A binder at this site had to cover exposed aliphatic side chains on helices while accommodating the charged groups and loop backbone beside them. The target was an XRE family transcriptional regulator from Gammaproteobacteria, and the binder was an antibody Fv. All structures and outcomes here came from computed predictions of the interface, with no affinity measured.

Target sequence: MKTNDESPFPKRLKEARKAKGLSQKQLGILAGMDQFAASARMNQYEKGVHSPDFKTVKALADILEVPTAYLYCVEDELANKILNFMN

Starting Fv: VH: QVQLVQSGAEVKKPGASVKVSCKASGYTFTDYFINWMRQAPGQGLEWMGWIYPKTGLAKYADKFQGRVTFTLDTSISTAYMELSRLRSDDTAVYYCARGLGVGISYFAYWGQGTLVTVSS VL: DVVMTQSPLSLPVTLGQPASISCRSSQSFAGSLAPNYLHWYLQKPGQSPQLLIYKISNRASGVPDRFSGSGSGTDFTLKISRVEAEDVGVYYCMQSVQMPHTFGQGTKLEIK

Predicted complex (target, then binder):
Amino acid sequence: MKTNDESPFPKRLKEARKAKGLSQKQLGILAGMDQFAASARMNQYEKGVHSPDFKTVKALADILEVPTAYLYCVEDELANKILNFMN
Amino acid sequence: QVQLVQSGAEVKKPGASVKVSCKASGYTFTDYFINWMRQAPGQGLEWMGWIYPKTGLAKYADKFQGRVTFTLDTSISTAYMELSRLRSDDTAVYYCARGLGVGISYFAYWGQGTLVTVSS
Amino acid sequence: DVVMTQSPLSLPVTLGQPASISCRSSQSFAGSLAPNYLHWYLQKPGQSPQLLIYKISNRASGVPDRFSGSGSGTDFTLKISRVEAEDVGVYYCMQSVQMPHTFGQGTKLEIK
Repeated sequence: MKTNDESPFPKRLKEARKAKGLSQKQLGILAGMDQFAASARMNQYEKGVHSPDFKTVKALADILEVPTAYLYCVEDELANKILNFMN
Repeated sequence: QVQLVQSGAEVKKPGASVKVSCKASGYTFTDYFINWMRQAPGQGLEWMGWIYPKTGLAKYADKFQGRVTFTLDTSISTAYMELSRLRSDDTAVYYCARGLGVGISYFAYWGQGTLVTVSS
Repeated sequence: DVVMTQSPLSLPVTLGQPASISCRSSQSFAGSLAPNYLHWYLQKPGQSPQLLIYKISNRASGVPDRFSGSGSGTDFTLKISRVEAEDVGVYYCMQSVQMPHTFGQGTKLEIK
């Protein structure tokens, strides 16, 4: 599963999760994952082993209070501008 | 017309516990976090933690860890905050609040507050 | 914990004049994930706090456009272009950049 090691998603997800003070298990449960699988699934996303489907990405983004585009933005400067975007 | 309506004022002795209720209406209770804050008389606000009604998962500020418990009764759209081993410096108005959106970072809707007085 | 320091703590203002409230954080939010998670609340006498400004500069629903927020890094400002009698109360800043969320000590605005 090395096809996602260039993806910003694992890094962006982990940073957003830590900013909310959430464990991988807590975030997974909040996003609707089964309590017995939440930790493993979240860890796989943060290691880049698996990619979540879009429904899961939207749920994660809502809990983390980040735009979905932030999670996929490679360019750090643009990612910061996305985070500061006004609704 | 989102509303959060809290239980009435309480007077407690040191060492006792108090349980404050927060009844929600005007929205889908399980879709939004409930945050709890308190305000000592004549002083500023202090965040205590949150609970997510959809899952029952709760997070507590370190200062309150071990003394505060958040619970729910989703059948009546009500959240509860219980604070144990009360001290005189727990005298405060306690507030529940809901965010503008799903998240936990800023609070658009507040309950009316519940005064808890802890005195000998 | 991030300490939020407000100034002034007491702000007497002549009706119709501008007012400015400063909020300073003990840590810079620059480079943080959500560096704009600085918010303002107004607590009118005898009432619960109400959200005034969220994410530095966004007015909450129903908040008049005479209220504006700005700032970055460690320094944040709430401005009222023309103070009205209904603006009396205690103003609090709050950061939710990092846990735990912390509030400033409050600024009491009064009409002199």

Residues were numbered sequentially along each chain, without an antibody numbering scheme. Each step was compared with the reference, the best design up to that point, and swaps were carried forward only where stated.

Heavy-chain Trp50Tyr reduced predicted binding. The CDR-H2 tryptophan had rested against target Leu22, whereas the tyrosine variant could not be placed reliably. The broader indole may have covered the leucine better, but the uncertain structure left this untested.

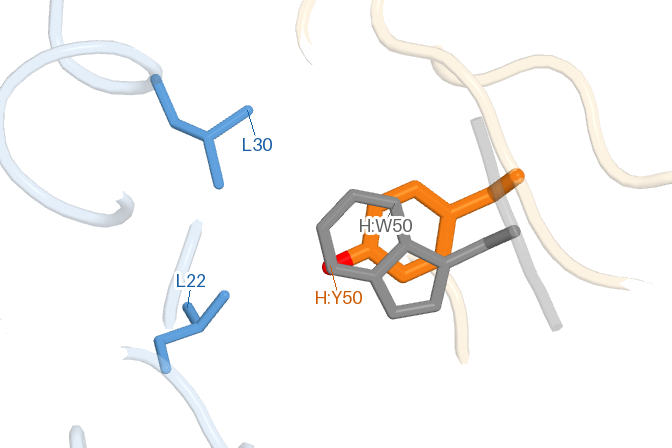
Heavy-chain Trp50Tyr near target Leu22 and Leu30, with the old side chain gray, the new one orange and target residues blue. The close-ups each come from a single predicted structure, whose polar contacts are dashed; the text goes by what most predictions agree on, which may be fewer bonds.

Heavy-chain Ser105Phe was computed to be strongly unfavorable. This CDR-H3 serine had hydrogen-bonded to target Lys20 and Glu65, and its backbone also bonded to that glutamate. The variant gave no dependable geometry; plausibly, a bulky ring without a hydroxyl suited this polar spot poorly.

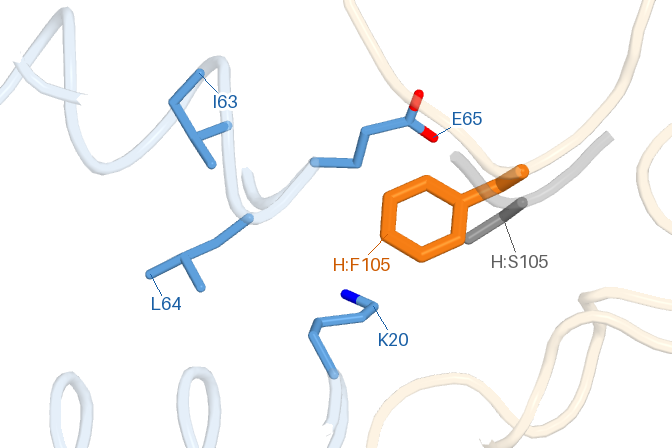
Heavy-chain Ser105Phe with target Lys20, Ile63, Leu64 and Glu65.

Light-chain Leu33Ile + Ala34Tyr, in CDR-L1, improved predicted binding. The leucine had touched target Glu15, Ala16, Ala19, Tyr70 and Leu83, of which isoleucine kept only the alanines. Where light-chain Ala34 had lacked a steady partner, tyrosine lay against target Ala19, Lys20 and Val66 and hydrogen-bonded to the Leu64 backbone. Light-chain Asn58 also gained a bond to target Asn87. Tyrosine can combine nonpolar cover with a polar tip, although this step could not divide credit between the swaps. Both entered the reference.

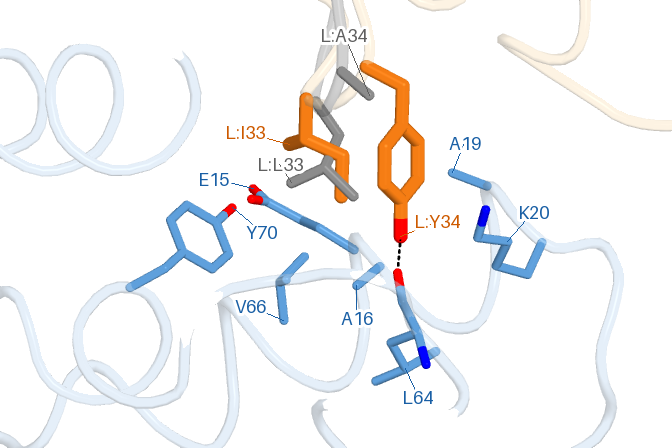
Light-chain Leu33Ile + Ala34Tyr with target Glu15, Ala16, Ala19, Lys20, Leu64, Val66 and Tyr70.

Heavy-chain Ile104Ser was computed to be favorable and was carried forward. The isoleucine had made a backbone hydrogen bond to target Glu65, which serine only grazed. Nearby in CDR-H3, heavy-chain Gly103 gained a backbone-to-backbone bond with target Asp62, while heavy-chain Ser105 lost its bond to target Lys20. The smaller residue may have helped by letting the loop settle differently.

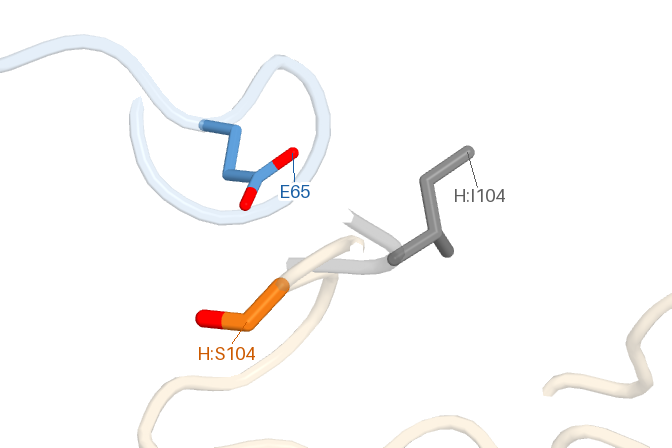
Heavy-chain Ile104Ser beside target Glu65, with the old binder laid onto the new pose.

With heavy-chain Val102Arg, predicted binding was reduced. Valine had leaned on target Asp62, and arginine formed a salt bridge with it. Heavy-chain Ser105 regained target Lys20, but the CDR-H3 backbone bonds to target Asp62 and Glu65 disappeared, as did the contact of heavy-chain Tyr52 with target Ile63. The charge pair apparently did not repay those losses.

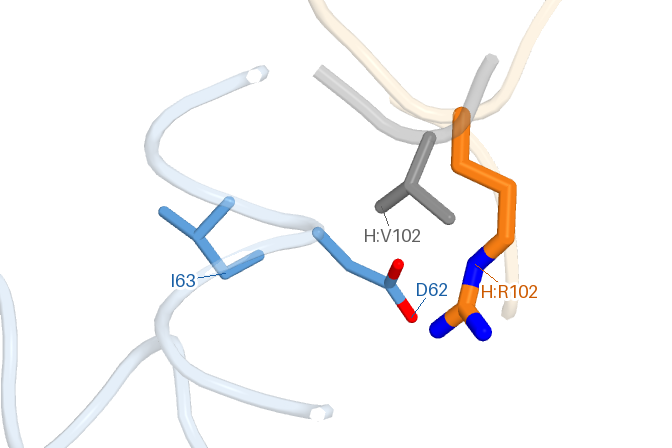
Heavy-chain Val102Arg with target Asp62 and Ile63.

Light-chain Tyr34Ser left predicted binding essentially unchanged. Serine kept none of the ring's contacts with target Ala19, Lys20, Leu64 and Val66, and heavy-chain Gly103 lost its backbone bond. However, light-chain Pro35 now met target Leu83 and Asn84, and light-chain Asn36 bonded to the backbone of target Phe85. These neighbours may have compensated. The reference kept tyrosine.

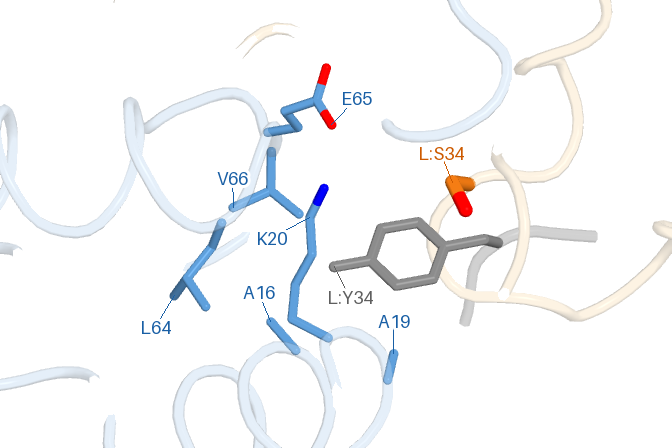
Light-chain Tyr34Ser with target Ala19, Lys20, Leu64 and Val66.

Heavy-chain Tyr52Pro + light-chain Tyr34Met greatly reduced predicted binding. The CDR-H2 tyrosine had spanned target Leu30 and Ile63, but proline merely brushed target Gln26 and Leu30. Methionine retained only target Lys20. Neighbours shifted too: heavy-chain Phe33 left target Ile63, and heavy-chain Trp50 traded target Leu22 and Leu30 for Lys20. Since serine had been tolerated at light-chain position 34, proline was the likelier cause, though it was not tested alone.

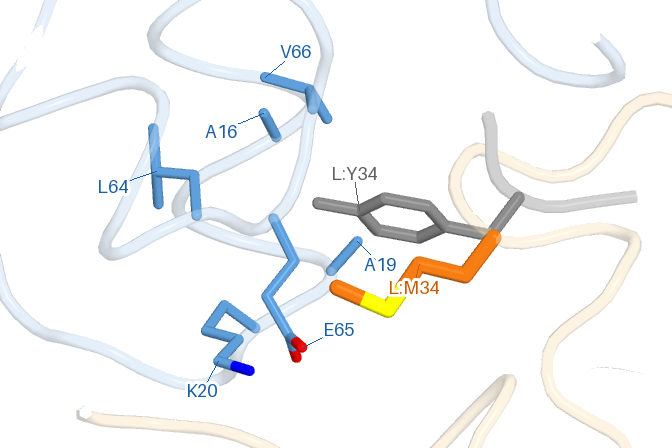
Light-chain Tyr34Met with target Ala19, Lys20, Leu64 and Val66.

Heavy-chain Tyr52Arg was computed to be highly unfavorable. Arginine still reached target Leu30 and Ile63 and added a hydrogen bond to that leucine's backbone. Despite some gains elsewhere, the CDR-H3 backbone bonds to target Asp62 and Glu65 were lost. An aromatic ring probably fitted this nonpolar patch better than a flexible, charged chain.

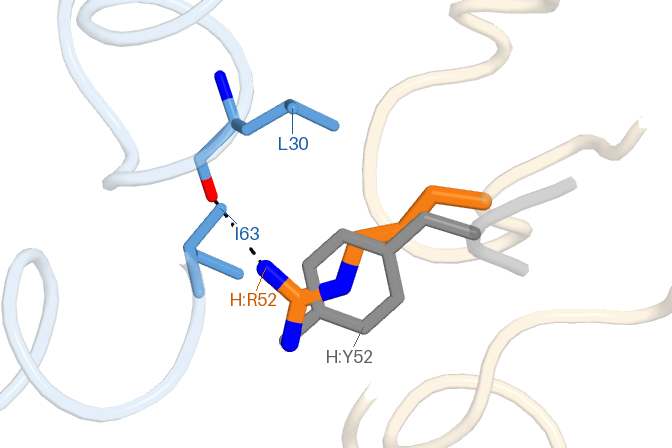
Heavy-chain Tyr52Arg with target Leu30 and Ile63.

Light-chain Tyr37Asn improved predicted binding and joined the reference. The CDR-L1 tyrosine had lain against target Glu65 and bonded to its backbone; asparagine hydrogen-bonded to its side chain instead. A compact amide may have been a better neighbour for the carboxylate.

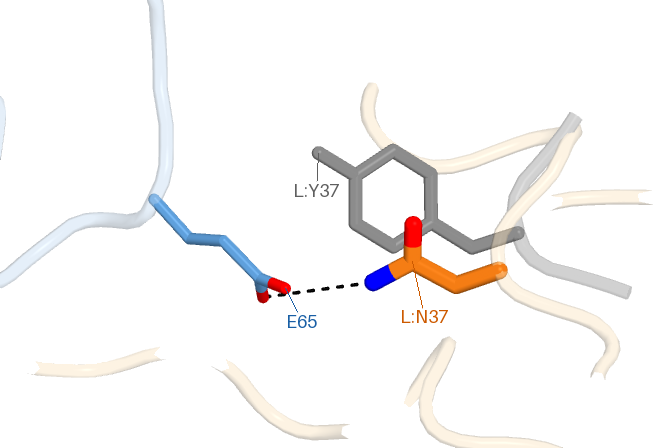
Light-chain Tyr37Asn beside target Glu65.

After heavy-chain Gly103Lys, predicted binding was sharply reduced. Lysine lay across target Asp62 and Ile63, replacing glycine's backbone bond to the aspartate. Heavy-chain Tyr52, Thr55 and Val102 lost contacts, although CDR-L1 gained some. Having no side chain likely allowed the close approach between backbones.

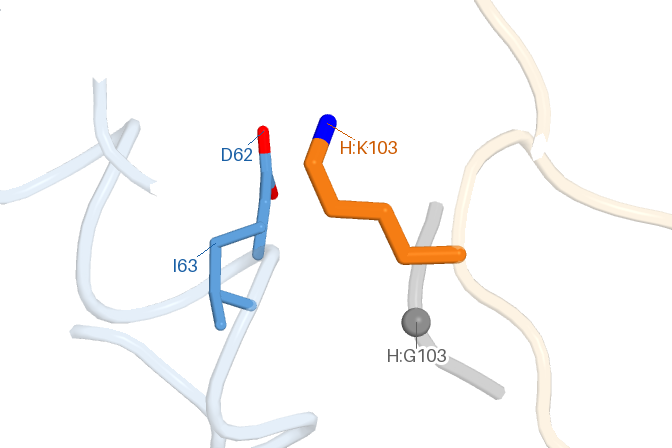
Heavy-chain Gly103Lys with target Asp62 and Ile63.

Heavy-chain Phe33Glu + Val102Tyr was computed to be very unfavorable. The CDR-H1 phenylalanine had touched target Ile63, whereas glutamate found no stable partner. Tyrosine kept valine's contact with target Asp62, added Ile63 and bonded to the Leu30 backbone, but heavy-chain Trp50, Tyr52 and Thr55 lost contacts on that patch. Either charge near nonpolar surface or crowding by the new ring could have been responsible.

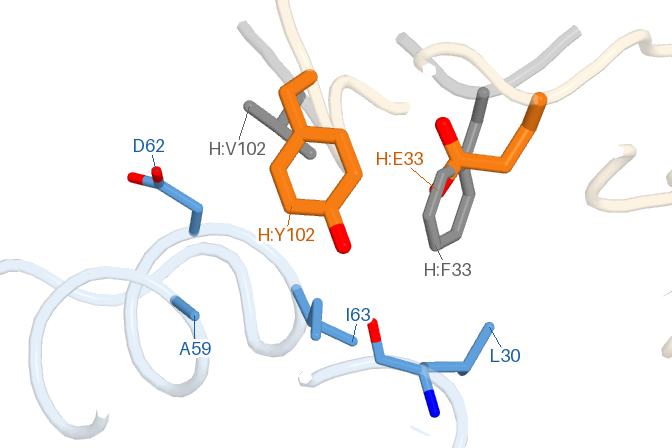
Heavy-chain Phe33Glu + Val102Tyr with target Leu30, Ala59, Asp62 and Ile63.

Light-chain His101Tyr was computed to be about neutral. The CDR-L3 histidine had made no lasting contact, and tyrosine only skimmed target Lys20, seemingly too lightly to matter.

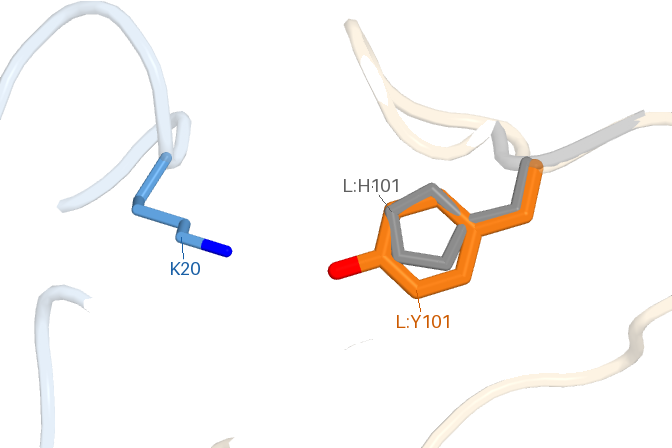
Light-chain His101Tyr near target Lys20.

With light-chain Met99Glu, predicted binding was practically unchanged. Both side chains made only glancing contact from CDR-L3 to target Lys20, so the added charge yielded no salt bridge. Heavy-chain Phe33 gained target Leu30, while heavy-chain Lys59 lost its bond to the backbone of target Gly21.

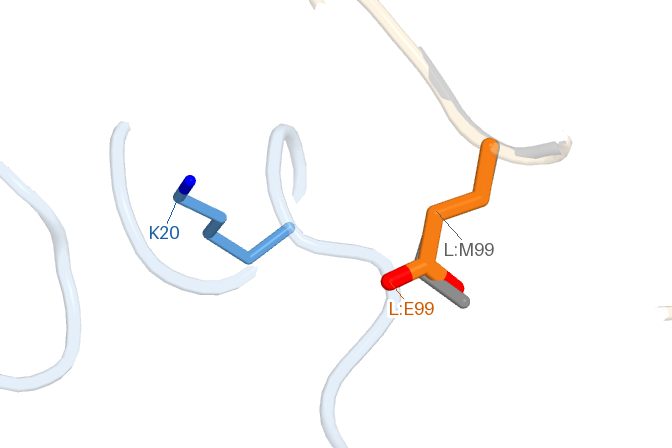
Light-chain Met99Glu near target Lys20.

Light-chain Tyr54Trp, a framework swap, made no appreciable difference to predicted binding. Tyrosine had rested on target Met86 and tryptophan held no steady contact, suggesting that this interaction contributed little.

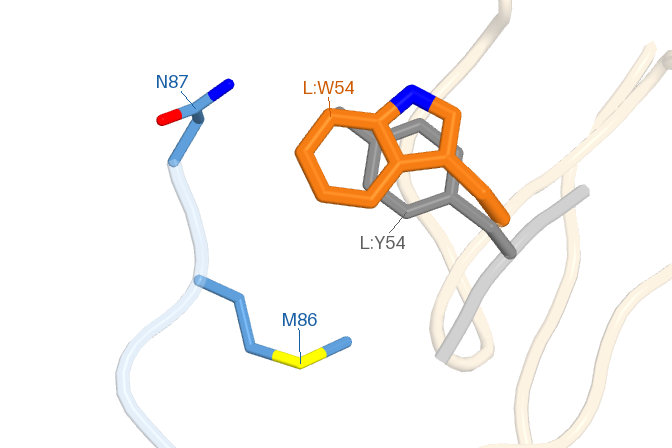
Light-chain Tyr54Trp with target Met86 and Asn87.

Heavy-chain Leu57Phe + light-chain Pro35Lys left predicted binding about level. In CDR-H2, phenylalanine kept target Gln26 and Leu30 but lost Ile29, and heavy-chain Trp50 left target Leu22. Lysine exchanged proline's faint touch on target Asn84 for a hydrogen bond to Asn80. The swaps may each have been neutral or may have cancelled.

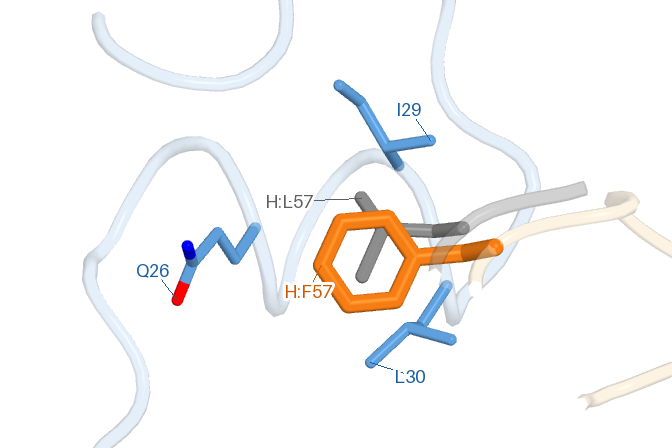
Heavy-chain Leu57Phe with target Gln26, Ile29 and Leu30.

Light-chain Ser32Arg was computed to be roughly neutral. Neither residue engaged the target consistently from this CDR-L1 position, although light-chain Ile33 picked up target Tyr70.

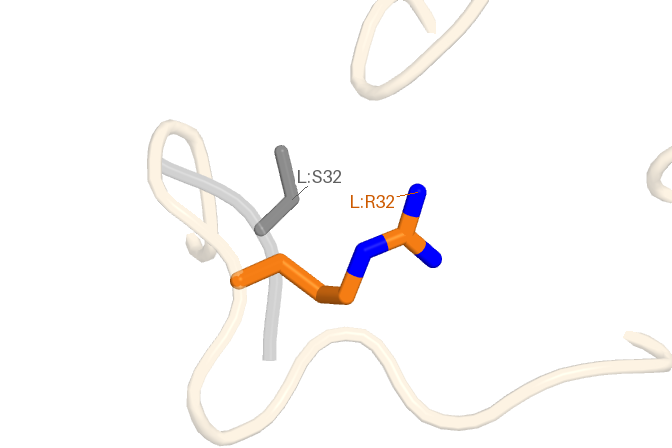
Light-chain Ser32Arg, with no target residue near enough to be drawn.

Heavy-chain Ser104Pro reduced predicted binding. Like serine, proline scarcely reached target Glu65. Heavy-chain Phe33 and Ser105 gained contacts, but heavy-chain Leu57 lost target Ile29 and heavy-chain Gly103 lost its bond to target Asp62. That bond had also been absent with isoleucine, suggesting that rigid or branched residues here constrained the loop.

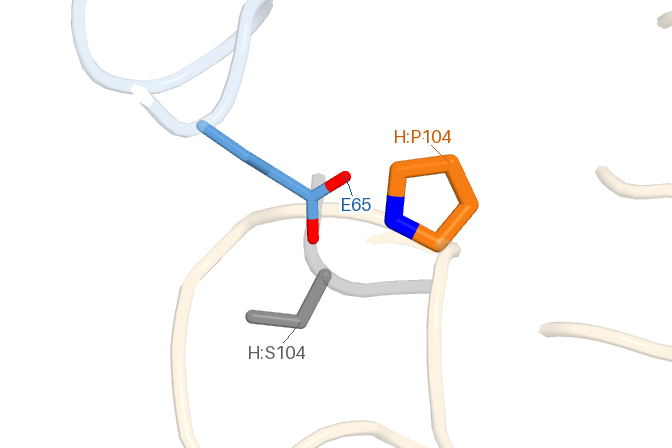
Heavy-chain Ser104Pro beside target Glu65, with the old binder laid onto the new pose.

The best design of the series carried heavy-chain Ile104Ser and light-chain Leu33Ile + Ala34Tyr + Tyr37Asn. Its predicted binding was greatly improved over the start, and its interface was modelled with confidence.

Final Fv: VH: QVQLVQSGAEVKKPGASVKVSCKASGYTFTDYFINWMRQAPGQGLEWMGWIYPKTGLAKYADKFQGRVTFTLDTSISTAYMELSRLRSDDTAVYYCARGLGVGSSYFAYWGQGTLVTVSS VL: DVVMTQSPLSLPVTLGQPASISCRSSQSFAGSIYPNNLHWYLQKPGQSPQLLIYKISNRASGVPDRFSGSGSGTDFTLKISRVEAEDVGVYYCMQSVQMPHTFGQGTKLEIK

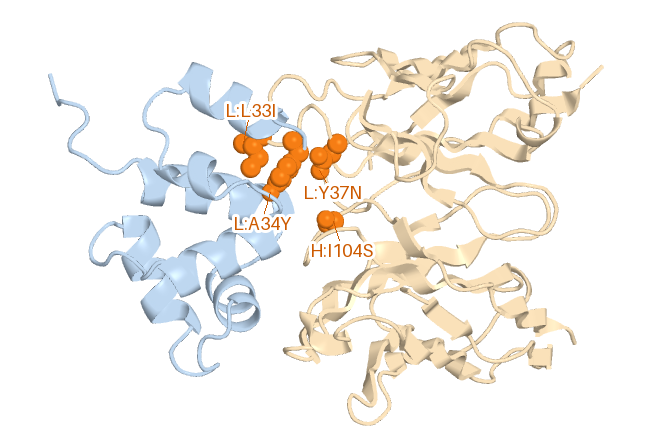
The whole final complex, with the target pale blue, the binder pale orange and side chains that differ from the start as orange spheres.

Overall, the predictions favored aromatic cover of target Leu22, Leu30 and Ile63 by heavy-chain Trp50, Tyr52 and, less certainly, Phe33, flanked by heavy-chain Thr55 and Leu57. Near target Asp62 and Glu65 they favored compact residues: heavy-chain Val102, Gly103 and Ser104, with hydrogen bonds to the glutamate from heavy-chain Ser105 and light-chain Asn37. Light-chain Ile33 and Tyr34 together suited the helix around target Ala19, though serine could replace the tyrosine. Light-chain positions 32, 54, 99 and 101 tolerated the swaps tried. The changes to avoid, by these predictions, were bulky or rigid residues at heavy-chain positions 102 to 105 and replacement of the heavy-chain interface aromatics, even when a swap offered a new salt bridge or hydrogen bond.